# Editing a minibinder against ribonuclease P protein component 2

The target is ribonuclease P protein component 2 from a Thermoprotei archaeon, a subunit of the enzyme that trims precursor tRNAs.

Target sequence: MKRIRWRYMVFEIISQEELDIDKNALSEALVRSIKELWGLRGLMETSARLVYYDKMMKRGLIRCKHRYLHIVRSSLASIRELDGVKVIIRVIKVTGTRKRALELLRSYSEVA

The site combines helices, strands and loops, and is covered by a 63-residue minibinder made of two helices joined by a loop.

Starting binder: MRRREREKLEREIKWLEFNIEDFREVLSGFKGLGPRVKKIFEDFLKEAEELYKERKEKLKKAS

Predicted complex (target, then binder):
């Protein structure tokens, strides 16, 4: 029996000016980027999901199937603007579990 | 060069460094991008590298 192997991307949004974006809007931007770059088939196969987002720190977690990490990683890199504001969605680390990803998120924010 | 102008230029250079790092990671870190996606990121990287060189040169001349 095959088990789905997940990957969790810990990310941070860097913006040139004040950015007020919520989880739903960010999720829509991710979905749109994947569809534009990789089509509906790429979106469906990837099973990408924004599973955590802290709006104040602009940091969060995206889950996808391990085989399709290249789809999500390239789609994040192609997002250059959110709500008219120039951004970089920086992938800090990739982990195999949600627990480890959340630990990294907490630890990284304490350095700031 | 004025302090505010220098600080803006340094921020732009840092921004471009992040872009370049990001695009290079996509291009070097994955097989299976395919020719279309690969070209998109090659073009992104070329643009970012050109802007980076221009900003670095401007900063160097002002020092």
């Amino acid at each position: 029996m095959k088990r789905i192997r997940w990957r969790y991307m810990v990310f941070e949004i860097i913006s040139q000016e004040e950015l007020d974006i919520d989880k739903n809007a960010l999720s829509e931007a991710l979905v749109r980027s994947i569809k534009e770059l990789w089509g509906l088939r790429g979106l469906m196969e990837t099973s990408a999901r924004l599973v955590y987002y802290d709006k104040m720190m602009k940091r969060g977690l995206i889950r996808c199937k391990h085989r399709y990490l290249h789809i999500v990683r390239s789609s994040l890199a192609s997002i250059r603007e959110l709500d008219g504001v120039k951004v970089i969605i920086r992938v800090i680390k990739v982990t195999g579990t949600r627990k480890r990803a959340l630990e990294l998120l907490r630890s990284y924010s304490e350095v700031a | 060069m004025r302090r505010r102008e220098r600080e803006k230029l340094e921020r732009e250079i840092k921004w471009l460094e992040f872009n370049i790092e990001d695009f290079r990671e996509v291009l070097s870190g994955f097989k299976g991008l395919g020719p279309r996606v690969k070209k998109i990121f090659e073009d992104f990287l070329k643009e970012a590298e050109e802007l980076y060189k221009e900003r670095k040169e401007k900063l160097k001349k002002a020092s």

Target I14, L37, W38, L69, A77 and I88 supply nonpolar surface, with the charged R73, R80 and R90 alongside. All structures and changes in binding here come from computation, not measurement. Each mutant is built on the reference, the best design so far, and compared with it.

## D22→Q + F41→E

Binder D22 forms a salt bridge with target R73 and touches A77, while binder F41 rests on target L37, S74, A77 and S78. Once D22→Q + F41→E is introduced, the design becomes a much weaker binder in the prediction. No reliable pose emerges. Burying a carboxylate in place of a ring is plausibly costly, though the two effects are not separated.

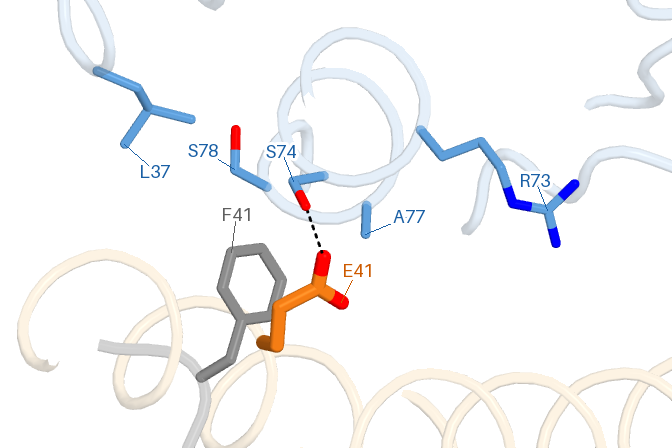
F41→E beside target L37, S74, A77 and S78, with the old side chain gray, the new one orange and target residues blue. Only one of the repeated predictions is pictured each time, with dashes for its possible hydrogen bonds; a bond that most other predictions lack is treated as absent in the text.

## R36→N + V37→F

In binder helix 2, R36 hydrogen-bonds to the backbone of target L37, and V37 lies against target L37 and W38. R36→N + V37→F within the binding region is predicted to strongly disfavor binding. The binder's placement becomes uncertain. Asparagine may be too short to reach the backbone, or phenylalanine too large for valine's space.

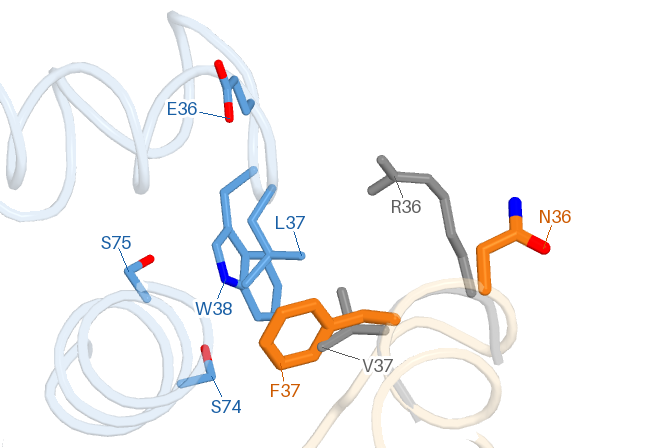
R36→N + V37→F, overlaid on the earlier pose, near target E36, L37 and W38.

## W15→F + F44→Y

Binder W15, in helix 1, covers target I14, S15, Q16, K86, V87 and I88; binder F44, in helix 2, touches target S78. W15→F + F44→Y, applied to this design, yields a tighter predicted binder and becomes the reference.

F15 keeps all those partners except S15, Y44 adds target R80, and binder R11 gains a backbone hydrogen bond to target Q16. The smaller ring may let helix 1 settle better, while tyrosine offers extra reach. Either could account for the gain.

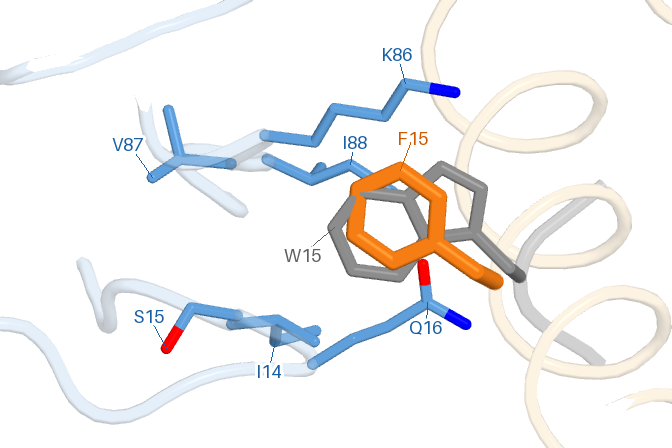
W15→F among target I14, S15, Q16, K86, V87 and I88.

## E25→D

Binder E25, in helix 1, pairs with target R73. What is modeled here is E25→D, and it appears to leave binding essentially unaffected, so the reference stands. D25 keeps the salt bridge, suggesting that the flexible arginine accommodates a shorter acid.

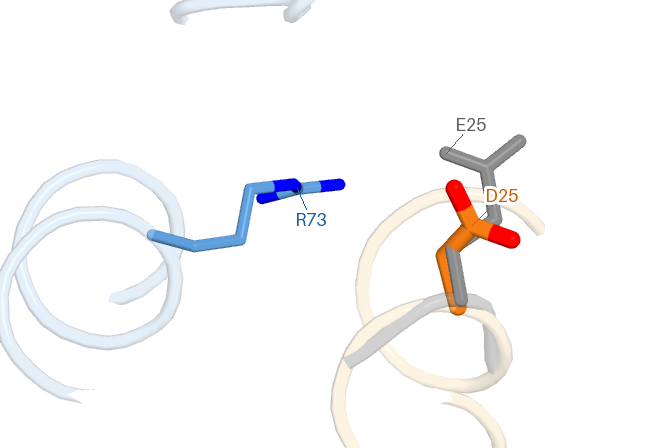
E25→D next to target R73.

## D22→W + R36→F

Both binder residues make polar contacts, D22 with target R73 and R36 with the backbone of target L37. With D22→W + R36→F in place, the modeled binder appears to fall far short of the reference. It finds no dependable pose. The rings may crowd the interface, and phenylalanine's side chain cannot replace arginine's hydrogen bond.

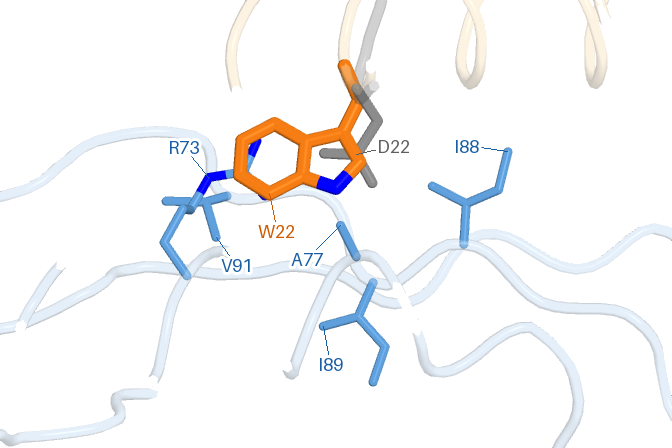
D22→W, overlaid on the earlier pose, near target R73, A77 and I88.

## N19→I

Binder N19, in helix 1, sits against target I88. Once N19→I is introduced, predicted binding becomes much weaker. I19 still touches I88, so the contacts do not explain the loss. Possibly a branched, nonpolar side chain is a poor neighbor for the target's polar backbone here.

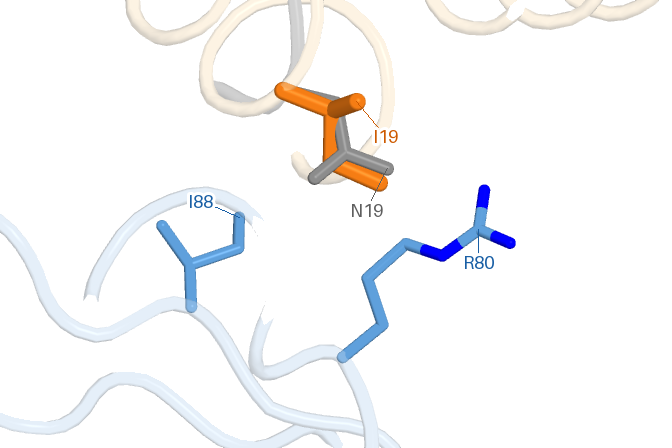
N19→I beside target R80 and I88.

## E21→A + F41→Y

Binder E21 only grazes target R90, whereas binder F41 contacts target L37, S74, A77 and S78. E21→A + F41→Y is computed to disfavor binding heavily, and no trustworthy pose results. An added hydroxyl at the well-packed position 41 seems the likelier cause, but removing an acid near arginine could contribute.

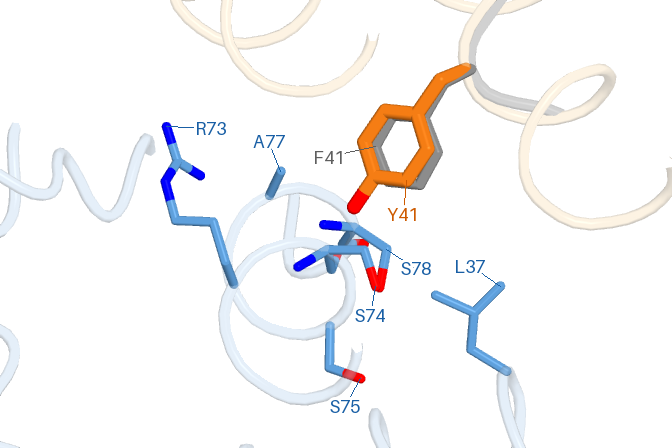
F41→Y, overlaid on the earlier pose, among target L37, S74, A77 and S78.

## F30→A + S63→Q

F30, in the binder's loop, lies on target L69, H70 and R73; the binder's terminal S63 has no lasting contact. F30→A + S63→Q, applied to the reference, yields a looser binder in the model.

A30 reaches only target H70, and the salt bridge from binder D22 to target R73 disappears. Since Q63 also stays clear of the target, the missing ring is the probable cause.

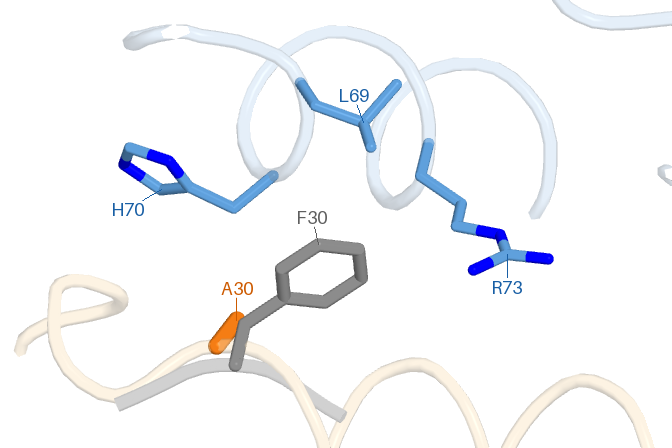
F30→A facing target L69, H70 and R73.

## D22→S + F23→L

Binder D22 pairs with target R73 and touches A77, while its neighbor F23 brushes target A77 and R80. The modeled pair D22→S + F23→L appears to impair binding.

S22 only skims target A77 and I88, and L23 makes no consistent contact. Binder R11 also loses its bond to target Q16, and binder F30 leaves target L69. Shrinking adjacent side chains may shift how helix 1 sits.

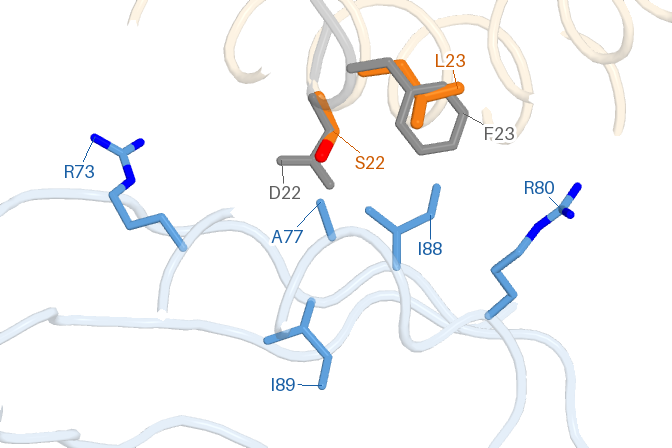
D22→S + F23→L near target R73, A77, R80 and I88.

## V26→W + E47→W

Binder V26, in helix 1, fits against target R73 and S74; binder E47, in helix 2, forms a salt bridge with target R80. With V26→W + E47→W in place, the binder is predicted to underperform the reference by a wide margin. Its pose is unresolved. Tryptophan at 26 may collide with the target helix, and the other edit removes a favorable charge.

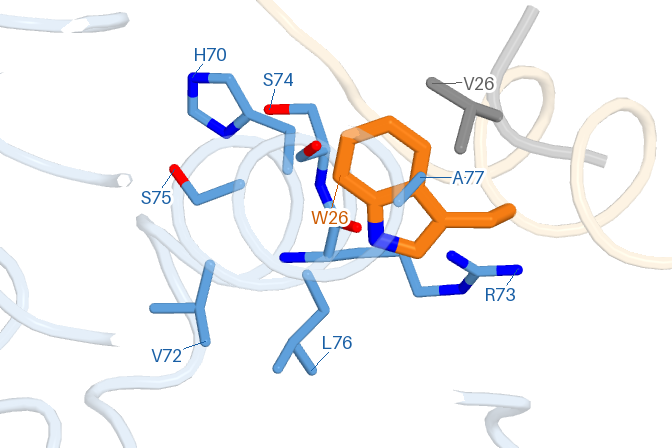
V26→W, overlaid on the earlier pose, near target H70, R73, S74 and A77.

## F18→I

Binder F18, in helix 1, lies over the target's strand residues I14, I88 and R90. Once F18→I is introduced, the design becomes a tighter predicted binder, and the edit is carried forward.

I18 keeps I14 and I88 but releases R90. Binder D22 also loses target A77, and binder F41 loses target L37. Lost contacts do not explain a gain; perhaps isoleucine nests more comfortably against the target's isoleucines than a flat ring does.

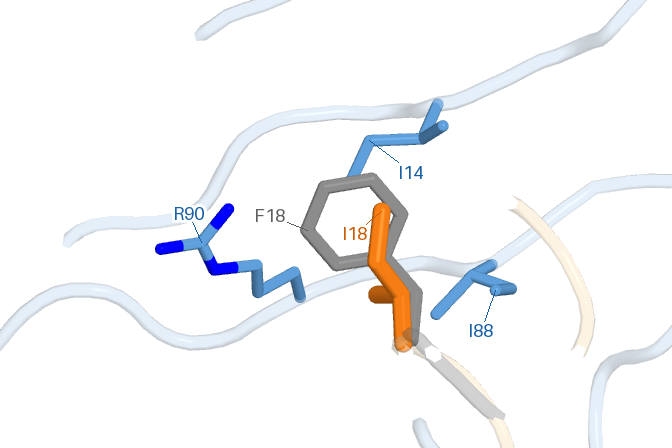
F18→I over target I14, I88 and R90.

## N19→R + F41→L

Binder N19 touches target I88, and binder F41 now rests on target S74, A77 and S78. N19→R + F41→L within the binding region is predicted to favor binding, and this mutant becomes the reference.

R19 hydrogen-bonds to the backbone of target R80 and V87 while lying along R80 and I88. L41 keeps target S74 and S78. Binder F23 settles onto target A77 and R80, binder R36 adds a bond to the backbone of target E36, and binder V26 leaves target R73. Arginine's reach and hydrogen-bond donors suit backbone carbonyls, and leucine may allow closer seating, but neither edit is tested alone.

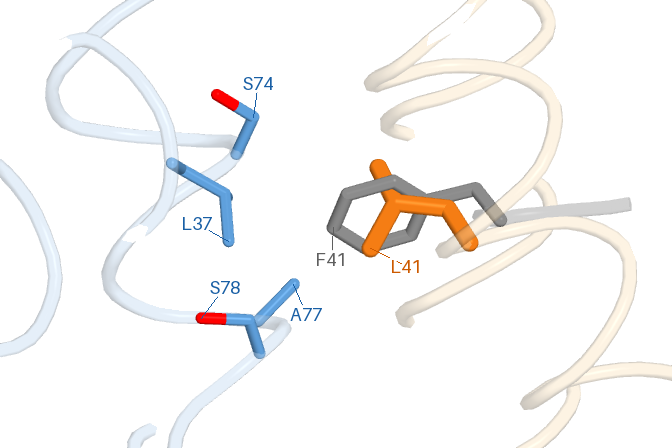
F41→L beside target L37, S74, A77 and S78.

## D22→L + L41→Y

Binder D22 pairs with target R73, and binder L41 touches target S74 and S78. Applying D22→L + L41→Y yields a looser predicted binder.

L22 trades the salt bridge for contact with target A77. Y41 touches A77 too and hydrogen-bonds to the backbone of target S74 and S78. Binder F30 moves from target L69 to S74 and binder L33 gains target W38, but binder F23 and V26 lose target A77 and S74, respectively. The new bonds apparently fail to repay the lost charge pair and disturbed packing.

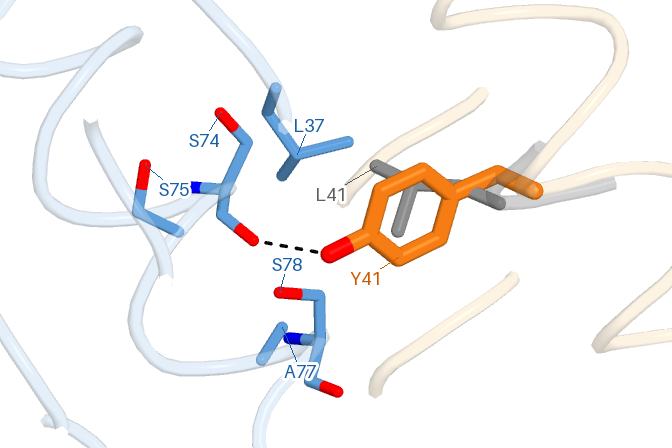
L41→Y among target L37, S74, A77 and S78.

## E12→L + F30→W

Binder E12 scarcely reaches target Q16, while binder F30 covers target L69, H70 and R73. What is modeled is E12→L + F30→W, and it appears to leave binding about unchanged, so neither edit is kept.

L12 rests on Q16, and W30 keeps the old ring's partners. Binder F15 and V26 gain target S15 and R73, respectively, while binder R11 loses its bond to target Q16 and binder L41 leaves target S74. The loop seems to have room for a larger ring, with gains and losses perhaps canceling.

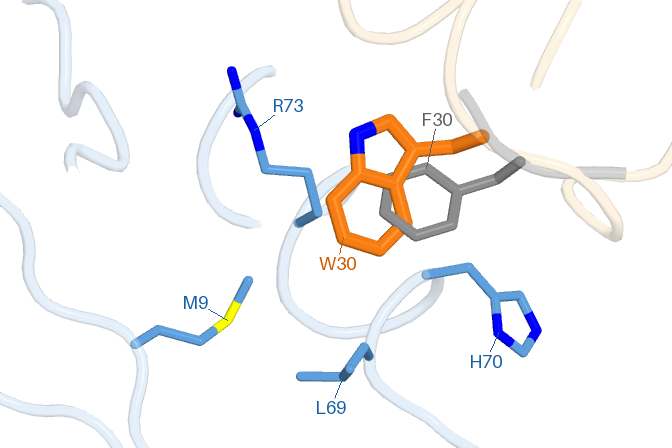
F30→W near target M9, L69, H70 and R73.

## D22→V + V37→I

Binder D22 holds its salt bridge to target R73, and binder V37 contacts target L37 and W38. With D22→V + V37→I in place, the modeled binder appears to roughly match the reference, which is retained.

V22 meets target I88 and R90, I37 keeps valine's partners, and binder V26 regains target R73. The salt bridge thus looks replaceable, possibly because new packing compensates.

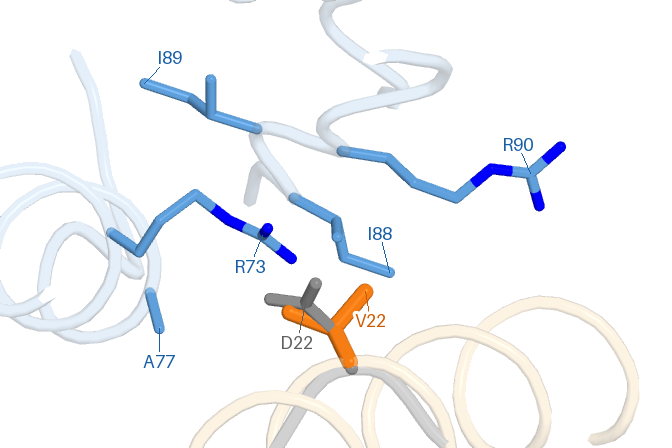
D22→V among target R73, A77, I88 and R90.

## R19→I + L33→I

Binder R19 bonds to the backbone of target R80 and V87 and lies along R80 and I88; binder L33 lightly brushes target W38, H70 and S74. Once R19→I + L33→I is introduced, the design becomes a far weaker predicted binder.

I19 retains only I88, while I33 keeps the same faint contacts. Binder F23 loses target R80, although binder F15 and V26 gain target S15 and R73. Position 19 is the likely cause: the backbone bonds vanish, and isoleucine alone already fares poorly there.

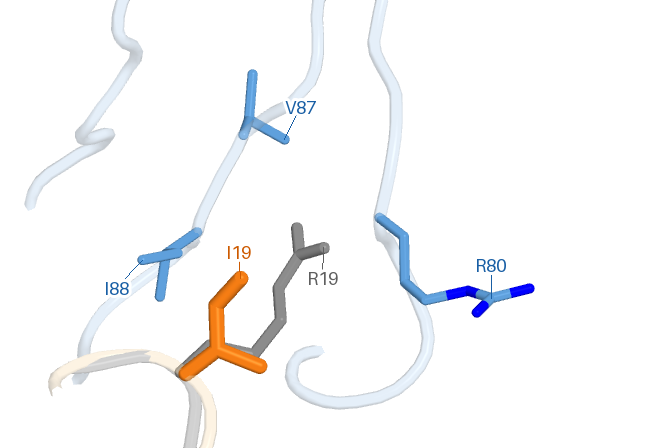
R19→I beside target R80, V87 and I88.

## What this target wants from a binder

The best design carries W15→F + F18→I + N19→R + F41→L + F44→Y. It has a confidently modeled interface and is predicted to bind far better than the start.

Final binder: MRRREREKLEREIKFLEIRIEDFREVLSGFKGLGPRVKKILEDYLKEAEELYKERKEKLKKAS

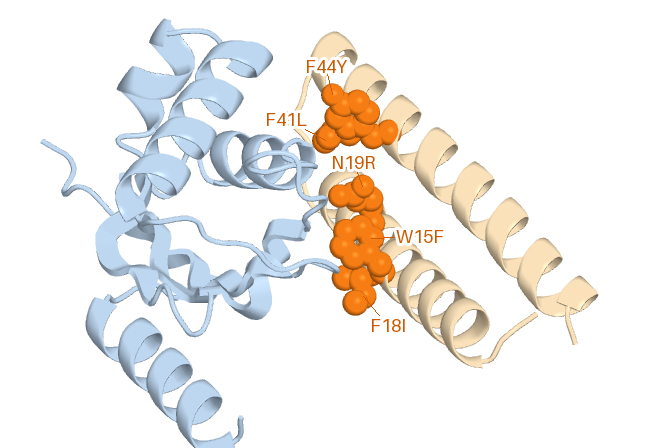
The final complex, with the target pale blue, the binder pale orange and side chains that differ from the start as orange spheres.

Against the target's strands and adjoining loops, the predictions favor moderately sized hydrophobic binder residues, F15 and I18, beside a long hydrogen-bond donor, R19. Along the target helix from L69 to S78, they favor an aromatic ring at binder position 30, compact V26 and L41, and the rings of F23 and Y44. Of the retained edits, only F18→I shows its benefit in isolation.

Binder R36 supplies backbone hydrogen bonds, and valine or isoleucine at 37 covers target L37 and W38. Binder D22 and E47 complement target R73 and R80, though valine can apparently serve at 22.

The predictions argue most directly against isoleucine at binder position 19. From paired edits, they also discourage glutamate or tyrosine at 41, alanine at 30, replacing R36, and bulky rings at 22, 26 or 37. Overall, they favor side chains that fit the available space over those that simply touch more of the target.